Fitting an antibody to a halobacterial output domain

A site that mixes carboxylates with nonpolar side chains poses a chemical problem: a binder must displace water from the nonpolar surface without stranding the charges beside it. Here such a site belonged to a halobacterial output domain-containing protein from Halorubrum, and the binder was an antibody Fv. All structures and binding outcomes were predictions drawn from modeled interfaces, not measurements.

Target sequence: MTDVDRVAVESSAERGREHRDTYDWTATSPSAGVVETVATATGRDPLALPQLYDSVETDALDSLVRASGCGLSVTFGFAGCEVTAESDGTVSVRPLGADDDAEP

Starting antibody: VH: EVQLQQSGPGLVKPSQTLSLTCAISGDSITRSFGFQNWIRQSPSRGLEWLGRTNKYSPENNDYAVSVKSRITINPDTSKNQFSLQLNSVTPEDTAVYYCARSKWSYAYKLLVIYFDVWGQGTMVTVSS VL: QAVVTQPASVSGSPGQSITISCTGTSSDVGRVLVFSWYQQHPGKAPKLIIYEDSKRASGISYRFSGSKSGNTASLTISGLQAEDEANYYCSSASGSGSFGGGTKVTVL

Co-folded model of the target and the binder:
Amino acid sequence: MTDVDRVAVESSAERGREHRDTYDWTATSPSAGVVETVATATGRDPLALPQLYDSVETDALDSLVRASGCGLSVTFGFAGCEVTAESDGTVSVRPLGADDDAEP
Amino acid sequence: EVQLQQSGPGLVKPSQTLSLTCAISGDSITRSFGFQNWIRQSPSRGLEWLGRTNKYSPENNDYAVSVKSRITINPDTSKNQFSLQLNSVTPEDTAVYYCARSKWSYAYKLLVIYFDVWGQGTMVTVSS
Amino acid sequence: QAVVTQPASVSGSPGQSITISCTGTSSDVGRVLVFSWYQQHPGKAPKLIIYEDSKRASGISYRFSGSKSGNTASLTISGLQAEDEANYYCSSASGSGSFGGGTKVTVL
């Protein structure tokens, strides 16, 4: 057994303000997981967030992340955050506002 | 299986506070993928959404304009419950009150909400 | 801000199909409405039957189907049975929750 705890060392605490949640893509759409994770990370009501479709093609996001291929990762900007959705169920969120020079 | 069980008195005098509680089983209020809502039903107004919790920003619960000045919905995470308080009630607040869980997802590039689990309902009569 | 309107009643004979319409309006130009449908028997809580315009909730008979054209949703009950006699509510779930006035279905 490889060191699973070492892989998990990429927790939010080590990456500063990164917030991470895990979803079952057979039960939850990737678009819904992204919105939920960003809402949690920013303390904002999901219904008060910007429309996700202004940041990414939501049908394409859902199809790509749900594809049976391993190792797929999609990264994009949404709601002032850098968001990464992965085929393994992981959504990672990092606020862009902490980097003053970050391009919107 | 997620279930919602309501409790609270069914008779309230005018000008007093209506207070109801909804207990959740089979899901966690802090880990729920969705919202906890109160909805009421009367012959004159039909089904009327009153408000929902906001676990993401508790000071910013969303309330219906018609009751916004009088309503409070509070989660109690330690008991996995949430409550309704409606102040200064009048006979027009007579209704069957339901707690309900809503789920949300994306459809047609839009966030959508539907009420998938309902409590059993509590008939509340506001009368002298 | 959506307002949804449905007929007060619809009736049909056993074995036939009926359709309940639900028309939504929104002050936001070009806003797409997405509908859900609820069945309520007397003395009971509403029960979700259709969400996302056309998806059946778990355990709901295939006799129930939902569709949408523009901002008008339709609930169709085929093979009408006595147990289908109930009130049916549509909701446009774009935030604040908005329920129609309900449609009483009578099985003749």
């Amino acid at each position: 057994m490889t060191d699973v705890d070492r892989v998990a060392v990429e927790s939010s605490a080590e990456r500063g303000r990164e917030h991470r949640d895990t979803y079952d893509w057979t039960a939850t759409s990737p678009s819904a997981g992204v919105v939920e994770t960003v809402a949690t990370a920013t303390g904002r009501d999901p219904l008060a967030l910007p429309q996700l479709y202004d940041s990414v093609e939501t049908d394409a996001l859902d199809s790509l992340v749900r594809a049976s291929g391993c190792g797929l990762s999609v990264t994009f900007g949404f709601a002032g955050c850098e968001v990464t959705a992965e085929s393994d169920g992981t959504v990672s969120v990092r606020p862009l506002g902490a980097d003053d020079d970050a391009e919107p | 299986e997620v279930q919602l069980q309501q409790s609270g008195p069914g008779l309230v005098k005018p000008s007093q506070t209506l207070s109801l509680t909804c207990a959740i089983s089979g899901d966690s209020i802090t880990r729920s993928f969705g919202f906890q809502n109160w909805i009421r039903q009367s012959p004159s107004r039909g089904l009327e959404w009153l408000g929902r919790t906001n676990k993401y920003s508790p000071e910013n619960n969303d309330y219906a304009v018609s009751v916004k000045s009088r309503i409070t919905i509070n989660p109690d995470t330690s008991k996995n419950q949430f409550s309704l308080q409606l102040n200064s009630v009048t006979p027009e607040d007579t209704a069957v009150y339901y707690c309900a869980r809503s789920k949300w997802s994306y459809a047609y590039k839009l966030l959508v909400i539907y009420f998938d689990v309902w409590g059993q309902g509590t008939m509340v009569t506001v009368s002298s | 801000q959506a307002v949804v309107t449905q007929p007060a009643s619809v009736s049909g004979s056993p074995g036939q199909s009926i359709t309940i319409s639900c028309t939504g309006t929104s002050s936001d130009v070009g806003r797409v409405l997405v509908f859900s449908w609820y069945q309520q028997h007397p003395g009971k809580a509403p029960k979700l039957i259709i969400y996302e315009d056309s998806k059946r909730a778990s355990g709901i008979s295939y006799r129930f189907s939902g569709s949408k054209s523009g901002n008008t949703a339709s609930l169709t009950i085929s093979g009408l049975q006595a147990e289908d006699e109930a009130n049916y509510y549509c909701s446009s779930a774009s935030g604040s929750g908005s329920f129609g006035g309900g449609t009483k279905v009578t099985v003749l």

Residues were numbered sequentially along each chain, not by an antibody convention. The target presented nonpolar surface at Ala32, Val35, Pro46, Leu47 and Leu52, and acidic groups at Glu36, Asp45, Glu57 and Asp59. The antibody met this site with its three heavy-chain CDR loops. Each candidate was made from, and compared with, the best design so far, called the incumbent.

The first candidate combined heavy-chain F35K, K55R and Y106T. Phe35 had rested on target Pro46, Lys55 had formed a salt bridge with target Glu36, and Tyr106 had covered target Ser31, Val35, Leu52 and Thr58. Predicted affinity fell sharply, and the starting design was kept. No reliable bound arrangement emerged. Losing two aromatic rings was a plausible cause, but the three effects could not be separated.

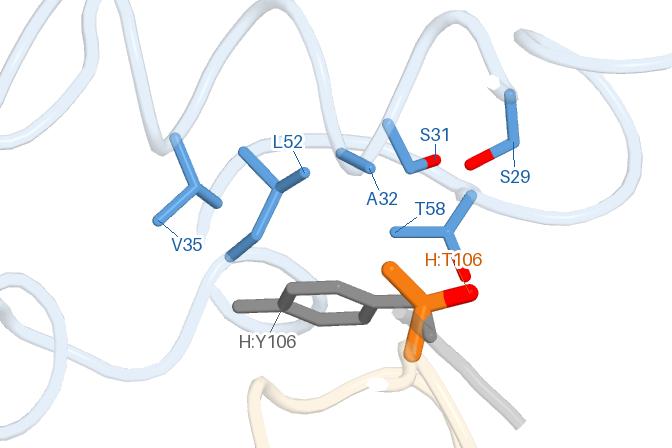
Heavy-chain Y106T, with the old side chain gray and the new one orange, near target Ser31, Val35, Leu52 and Thr58 in blue. These views use one predicted model apiece and draw its polar contacts as dashes; a bond that most other predictions lack is treated as absent in the text.

Heavy-chain G34V replaced a CDR-H1 glycine that had no consistent contact with the target. The modeled interaction was strengthened, and this candidate became the incumbent. Valine made no consistent contact either, but nearby heavy-chain Ser32 gained a hydrogen bond to target Glu36. A branched residue restricts the backbone much more than glycine does, so it may have steadied the loop in a useful shape.

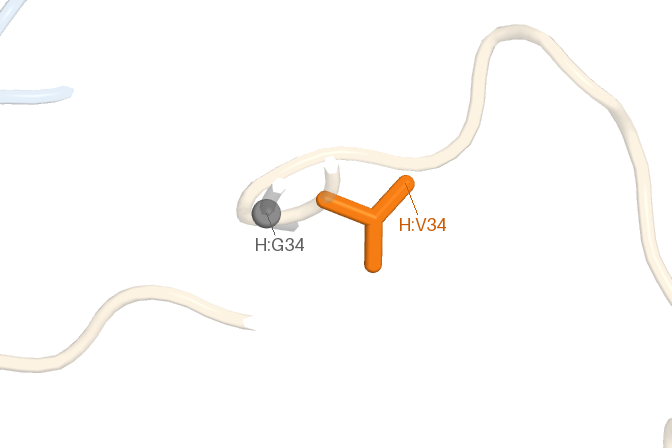
Heavy-chain G34V, with no target residue near enough to be drawn.

Heavy-chain R52H changed a CDR-H2 arginine that only grazed target Asp45 and Leu47. It made predicted binding little different and was not retained. Histidine formed a hydrogen bond with Asp45, and heavy-chain Phe35 gained contact with Leu47. These gains may merely have offset the loss of a positive charge near an acidic surface.

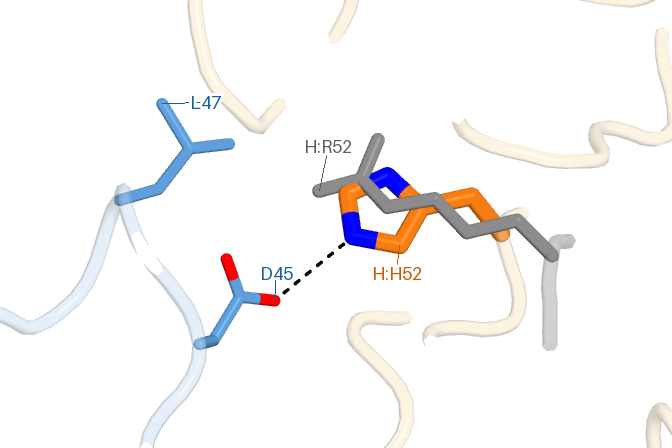
Heavy-chain R52H beside target Asp45 and Leu47.

Heavy-chain W104M replaced the CDR-H3 tryptophan that lay across target Ala32, Val35, Glu36 and Pro46. Predicted affinity dropped steeply, and the incumbent stood. The antibody could no longer be placed with confidence. Flexible methionine probably could not stand in for a broad, rigid ring spanning the middle of the site, even though both side chains are hydrophobic.

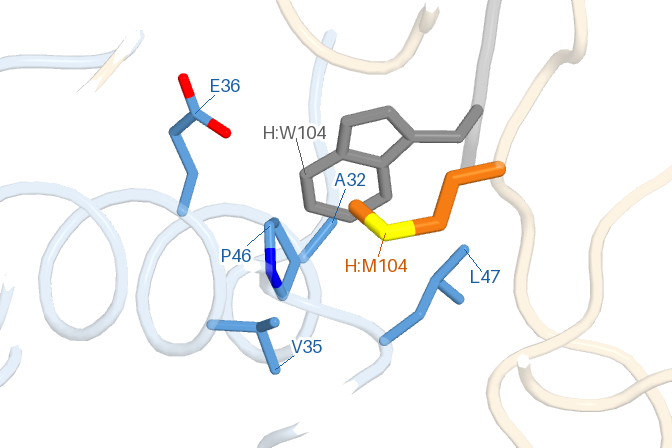
Heavy-chain W104M among target Ala32, Val35, Glu36 and Pro46.

The next candidate carried heavy-chain N54K, K55E and L111M. Asn54 had brushed target Asp45, Lys55 had paired with target Glu36, and Leu111 had lain against target Pro46 and Leu47. The computed interaction was greatly weakened, and the set was discarded. There was no dependable model of the complex. Turning a salt bridge into a meeting of two carboxylates was a likely liability, although the other substitutions could have contributed.

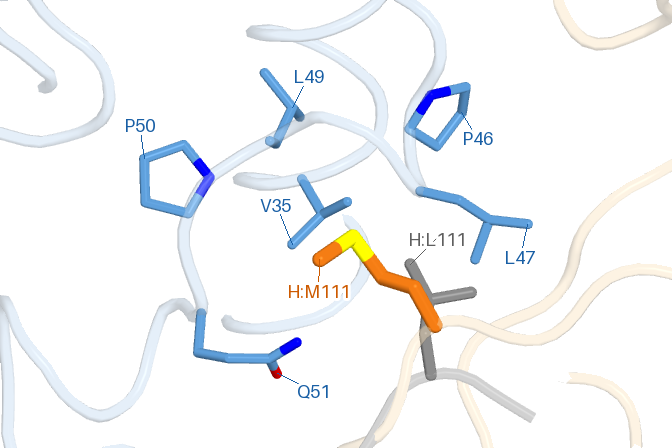
Heavy-chain L111M near target Val35, Pro46, Leu47 and Gln51.

Heavy-chain Y106R exchanged the CDR-H3 tyrosine that, in this incumbent, covered target Ser31, Val35 and Leu52. It made predicted binding weaker and was dropped. Arginine only skimmed those residues and target Thr58, although heavy-chain Phe35 picked up target Leu47. This largely nonpolar patch apparently suited an aromatic face better than a flexible chain with a charged tip.

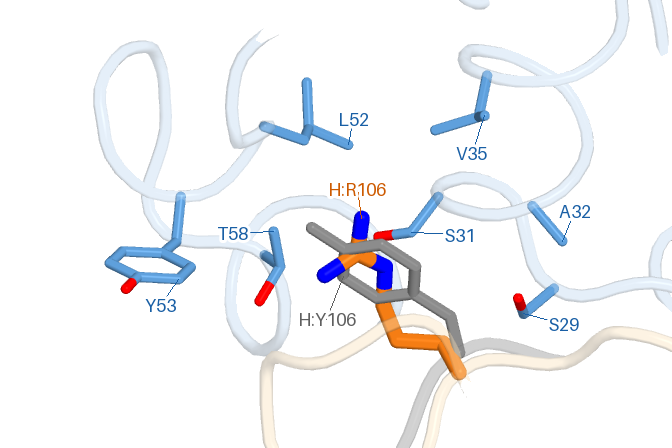
Heavy-chain Y106R facing target Ser31, Val35, Leu52 and Thr58.

Heavy-chain F33K replaced the CDR-H1 ring nestled against target Tyr23, Thr28, Ala32 and Glu36. Predicted affinity went down, so phenylalanine stayed. Lysine made only glancing contact with Thr28 and Glu36. Farther away, heavy-chain Lys109 gained a salt bridge to target Asp59 but lost its packing against target Tyr53. A positive charge near Glu36 seemed a poor exchange for the surface the ring had buried.

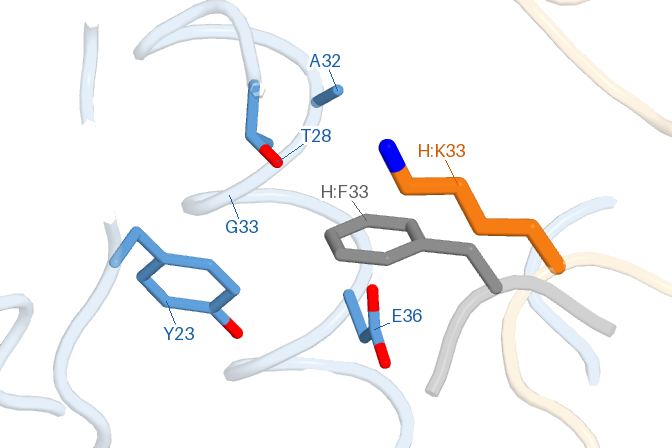
Heavy-chain F33K near target Tyr23, Thr28, Ala32 and Glu36.

Heavy-chain F33R, Y106W and L111F were then tried together. The original residues had covered the target around Tyr23 and Glu36, around Val35 and Leu52, and at Pro46 and Leu47, respectively. The modeled interaction was weakened, and none was kept. Both new rings preserved the earlier contacts, with tryptophan adding target Ala32. Arg33 formed a hydrogen bond to target Thr28 and a salt bridge to Glu36, but heavy-chain Ser32 and Lys55 lost their bonds to that glutamate, and Lys55 lay near the like charge of target Arg6. Arginine may have displaced established partners, though its effect was not isolated.

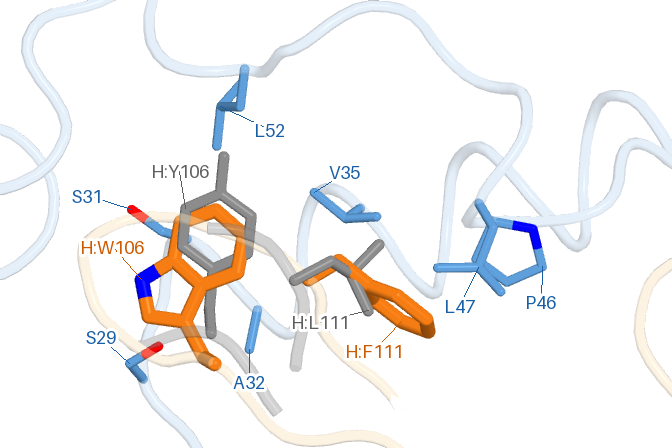
Heavy-chain Y106W and L111F with target Ser31, Ala32, Val35, Pro46, Leu47 and Leu52.

Heavy-chain S32Y enlarged the CDR-H1 serine that touched target Glu36 and formed a hydrogen bond with it. The substitution made computed binding weaker and was set aside. Tyrosine still leaned on Glu36, but its hydrogen bond went to target Asp21. The short serine probably held its hydroxyl at a distance that suited Glu36, a geometry the longer side chain could not reproduce.

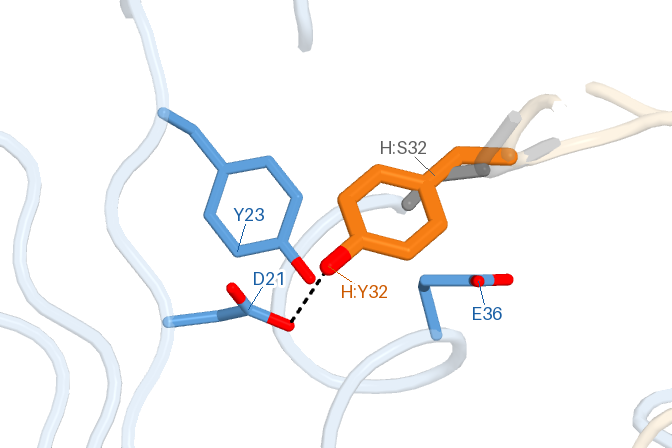
Heavy-chain S32Y beside target Asp21, Tyr23 and Glu36.

Heavy-chain F35Y added a hydroxyl to the CDR-H1 ring that rested on target Pro46. Predicted affinity rose, and the candidate, which also carried G34V, became the incumbent. Tyrosine packed against target Asp45 and Leu47 and formed a hydrogen bond to Asp45. Heavy-chain Asn54 also gained packing and a hydrogen bond there. The likely advantage was that a single side chain could now cover nonpolar surface and satisfy the adjacent carboxylate.

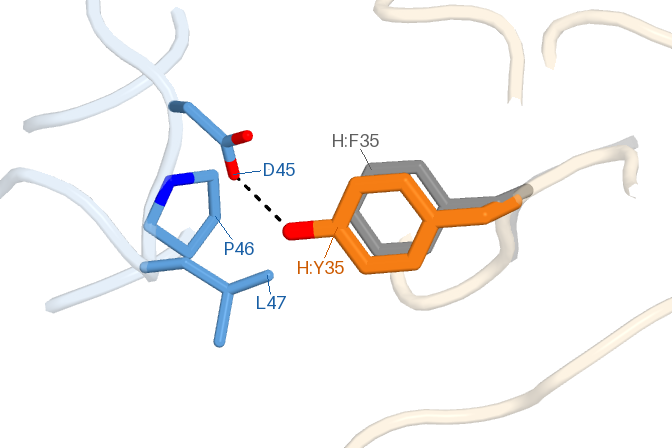
Heavy-chain F35Y with target Asp45, Pro46 and Leu47.

Heavy-chain N54E altered the CDR-H2 asparagine that had just engaged target Asp45. The modeled interaction was roughly preserved, and the incumbent remained. Glutamate still touched Asp45, but like charges now met in place of the hydrogen bond. A new backbone hydrogen bond between heavy-chain Phe33 and target Glu36 may have compensated, though the contacts did not fully explain this tolerance.

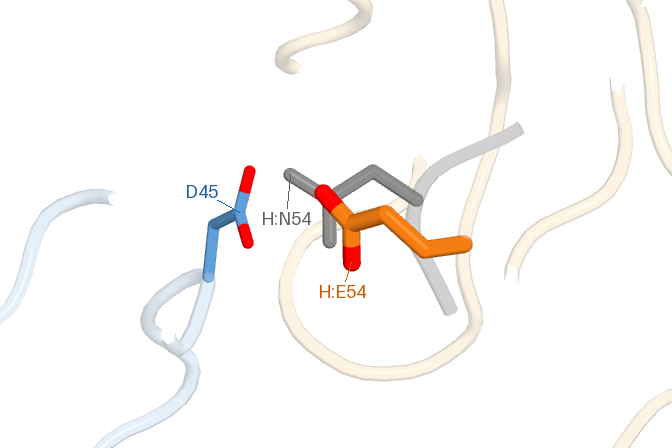
Heavy-chain N54E next to target Asp45.

Another candidate joined heavy-chain F33E, Y35I and W104I. Phe33 and Trp104 had shared target Ala32 and Glu36 among their contacts, while Tyr35 had engaged target Asp45 and Leu47. Predicted affinity fell far below that of the incumbent, which was retained. No trustworthy complex was obtained. Removing three rings and placing an acid near Glu36 offered several possible causes, none separable from the rest.

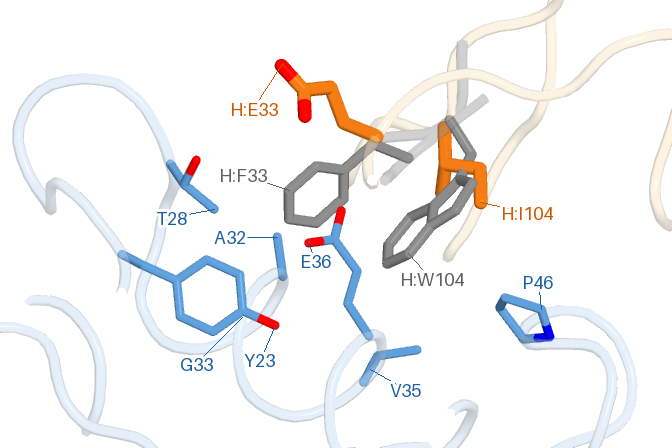
Heavy-chain W104I and F33E near target Tyr23, Ala32, Val35, Glu36 and Pro46.

Heavy-chain K109R changed the CDR-H3 lysine that lay along target Tyr53 and paired with target Glu57. The computed interaction kept about the same strength, and lysine was left in place. Arginine maintained both contacts and added a salt bridge to target Asp59. An additional ion pair often barely repays the cost of shedding water, which may have been the case here.

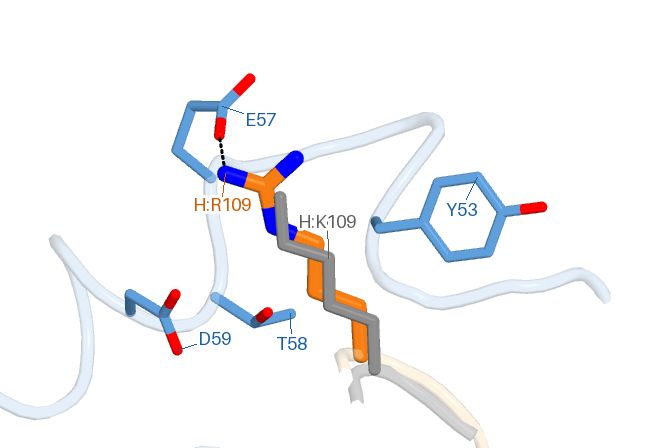
Heavy-chain K109R with target Tyr53, Glu57 and Asp59.

Heavy-chain L111Y replaced the CDR-H3 leucine on target Pro46 and Leu47. It made no appreciable difference to predicted binding and was not adopted. Tyrosine reached target Val35, Leu47 and Gln51 and formed hydrogen bonds to the target backbone at Pro50 and Leu52. Meanwhile, heavy-chain Asn54 lost its hydrogen bond to target Asp45, and heavy-chain Tyr106 traded target Val35 for Leu52 and Thr58. The larger ring seemed to redistribute contacts without net benefit.

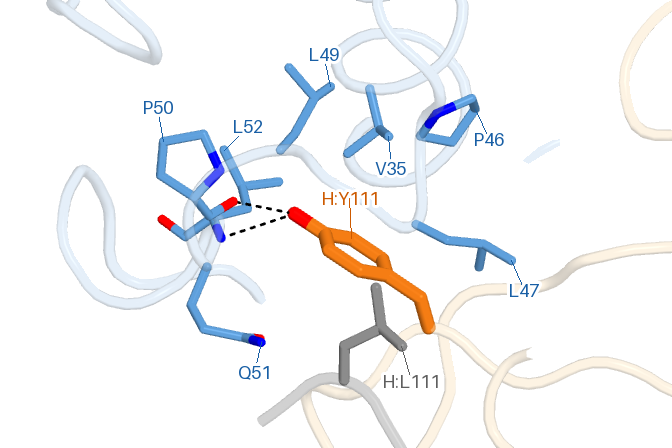
Heavy-chain L111Y among target Val35, Leu47, Pro50, Gln51 and Leu52.

Heavy-chain F33W, K55S and Y56K changed three neighbors of target Glu36. Phe33 had packed against it, Lys55 had paired with its charge, and Tyr56 had formed a hydrogen bond to it while covering target Ala39, Arg44, Asp45 and Pro46. Predicted affinity went down markedly, and the candidate was rejected. The antibody shifted, with Trp33 taking over much of the former Tyr56 patch and neither Ser55 nor Lys56 holding a steady contact. Heavy-chain Ser32 and Asn54 lost their hydrogen bonds as well. Together, the substitutions probably removed interactions that had set the antibody's orientation.

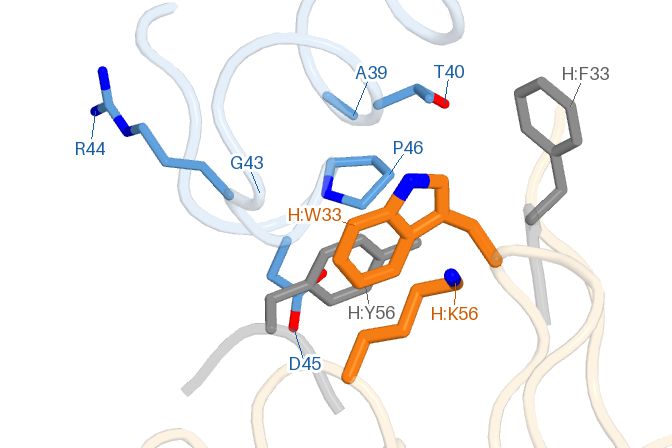
Heavy-chain F33W and Y56K, with the old binder laid onto the new pose, near target Ala39, Arg44, Asp45 and Pro46.

Heavy-chain S105T, L110Q and I113L all lay in CDR-H3. Ser105 and Leu110 had no lasting contact with the target, whereas Ile113 touched target Leu47. The modeled interaction was strengthened, and all three passed into the new incumbent. Thr105 and Gln110 likewise made no lasting contact, and Leu113 still met Leu47, but heavy-chain Tyr106 gained packing against target Leu52 and Thr58. The benefit may have come from an adjustment of the loop, and no single substitution could be credited.

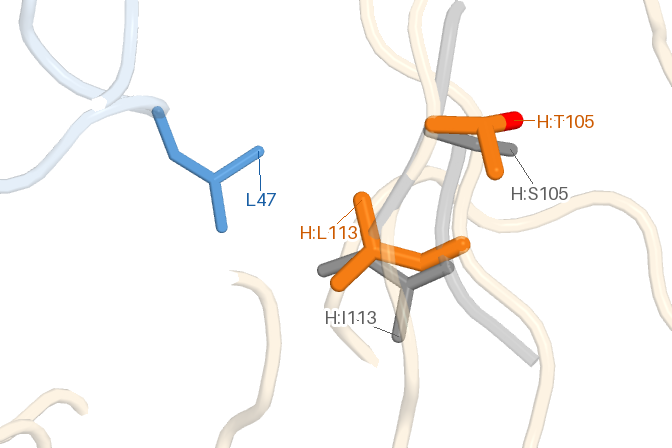
Heavy-chain I113L and S105T, shown with target Leu47.

Heavy-chain L111A shortened the leucine that covered target Pro46 and Leu47. It made predicted binding weaker, and leucine was retained. Alanine reached only Leu47, and heavy-chain Ser32 lost its hydrogen bond to target Glu36. New contacts elsewhere, including a salt bridge from heavy-chain Arg52 to target Asp45 and packing of light-chain Arg31 against target Gln51, did not make up the difference. Since tyrosine had been tolerated, this position seemed to need bulk more than one exact shape.

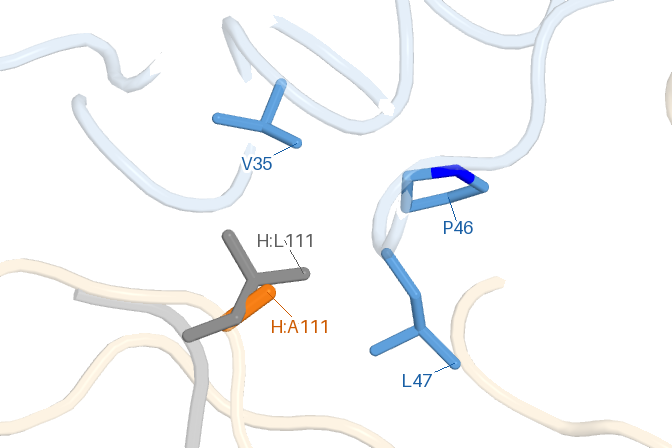
Heavy-chain L111A near target Val35, Pro46 and Leu47.

The best design overall therefore carried heavy-chain G34V, F35Y, S105T, L110Q and I113L, with the light chain unchanged. Its interface was modeled with confidence, and its predicted binding was far better than that of the starting antibody.

Final antibody: VH: EVQLQQSGPGLVKPSQTLSLTCAISGDSITRSFVYQNWIRQSPSRGLEWLGRTNKYSPENNDYAVSVKSRITINPDTSKNQFSLQLNSVTPEDTAVYYCARSKWTYAYKQLVLYFDVWGQGTMVTVSS VL: QAVVTQPASVSGSPGQSITISCTGTSSDVGRVLVFSWYQQHPGKAPKLIIYEDSKRASGISYRFSGSKSGNTASLTISGLQAEDEANYYCSSASGSGSFGGGTKVTVL

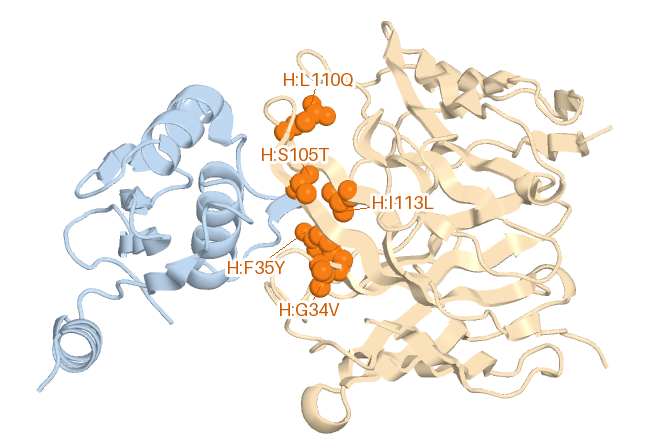
The whole final complex, with the target pale blue, the antibody pale orange and the side chains that differ from the start as orange spheres.

Against this target, the predictions favored aromatic rings over the nonpolar surface and well-placed partners for the carboxylates. Single substitutions supported heavy-chain Trp104 across target Val35 and Pro46 most strongly, followed by heavy-chain Phe33 near target Tyr23 and heavy-chain Tyr106 near target Leu52. They also favored a side chain larger than alanine at heavy-chain position 111, over target Leu47. Target Asp45 was best served by a hydroxyl-bearing ring at heavy-chain position 35, while target Glu36 was held by heavy-chain Ser32, Lys55 and Tyr56, the latter two tested only in combinations. Either lysine or arginine at heavy-chain position 109 suited target Glu57.

The predictions also favored changes that seemed to act through loop shape, namely heavy-chain Val34 and, as a group, Thr105, Gln110 and Leu113. They disfavored trading interface rings for flexible or charged side chains, putting a bulky ring at heavy-chain position 32, and combinations that stripped target Glu36 of its existing partners. Extra hydrogen bonds or salt bridges did not by themselves ensure stronger predicted binding.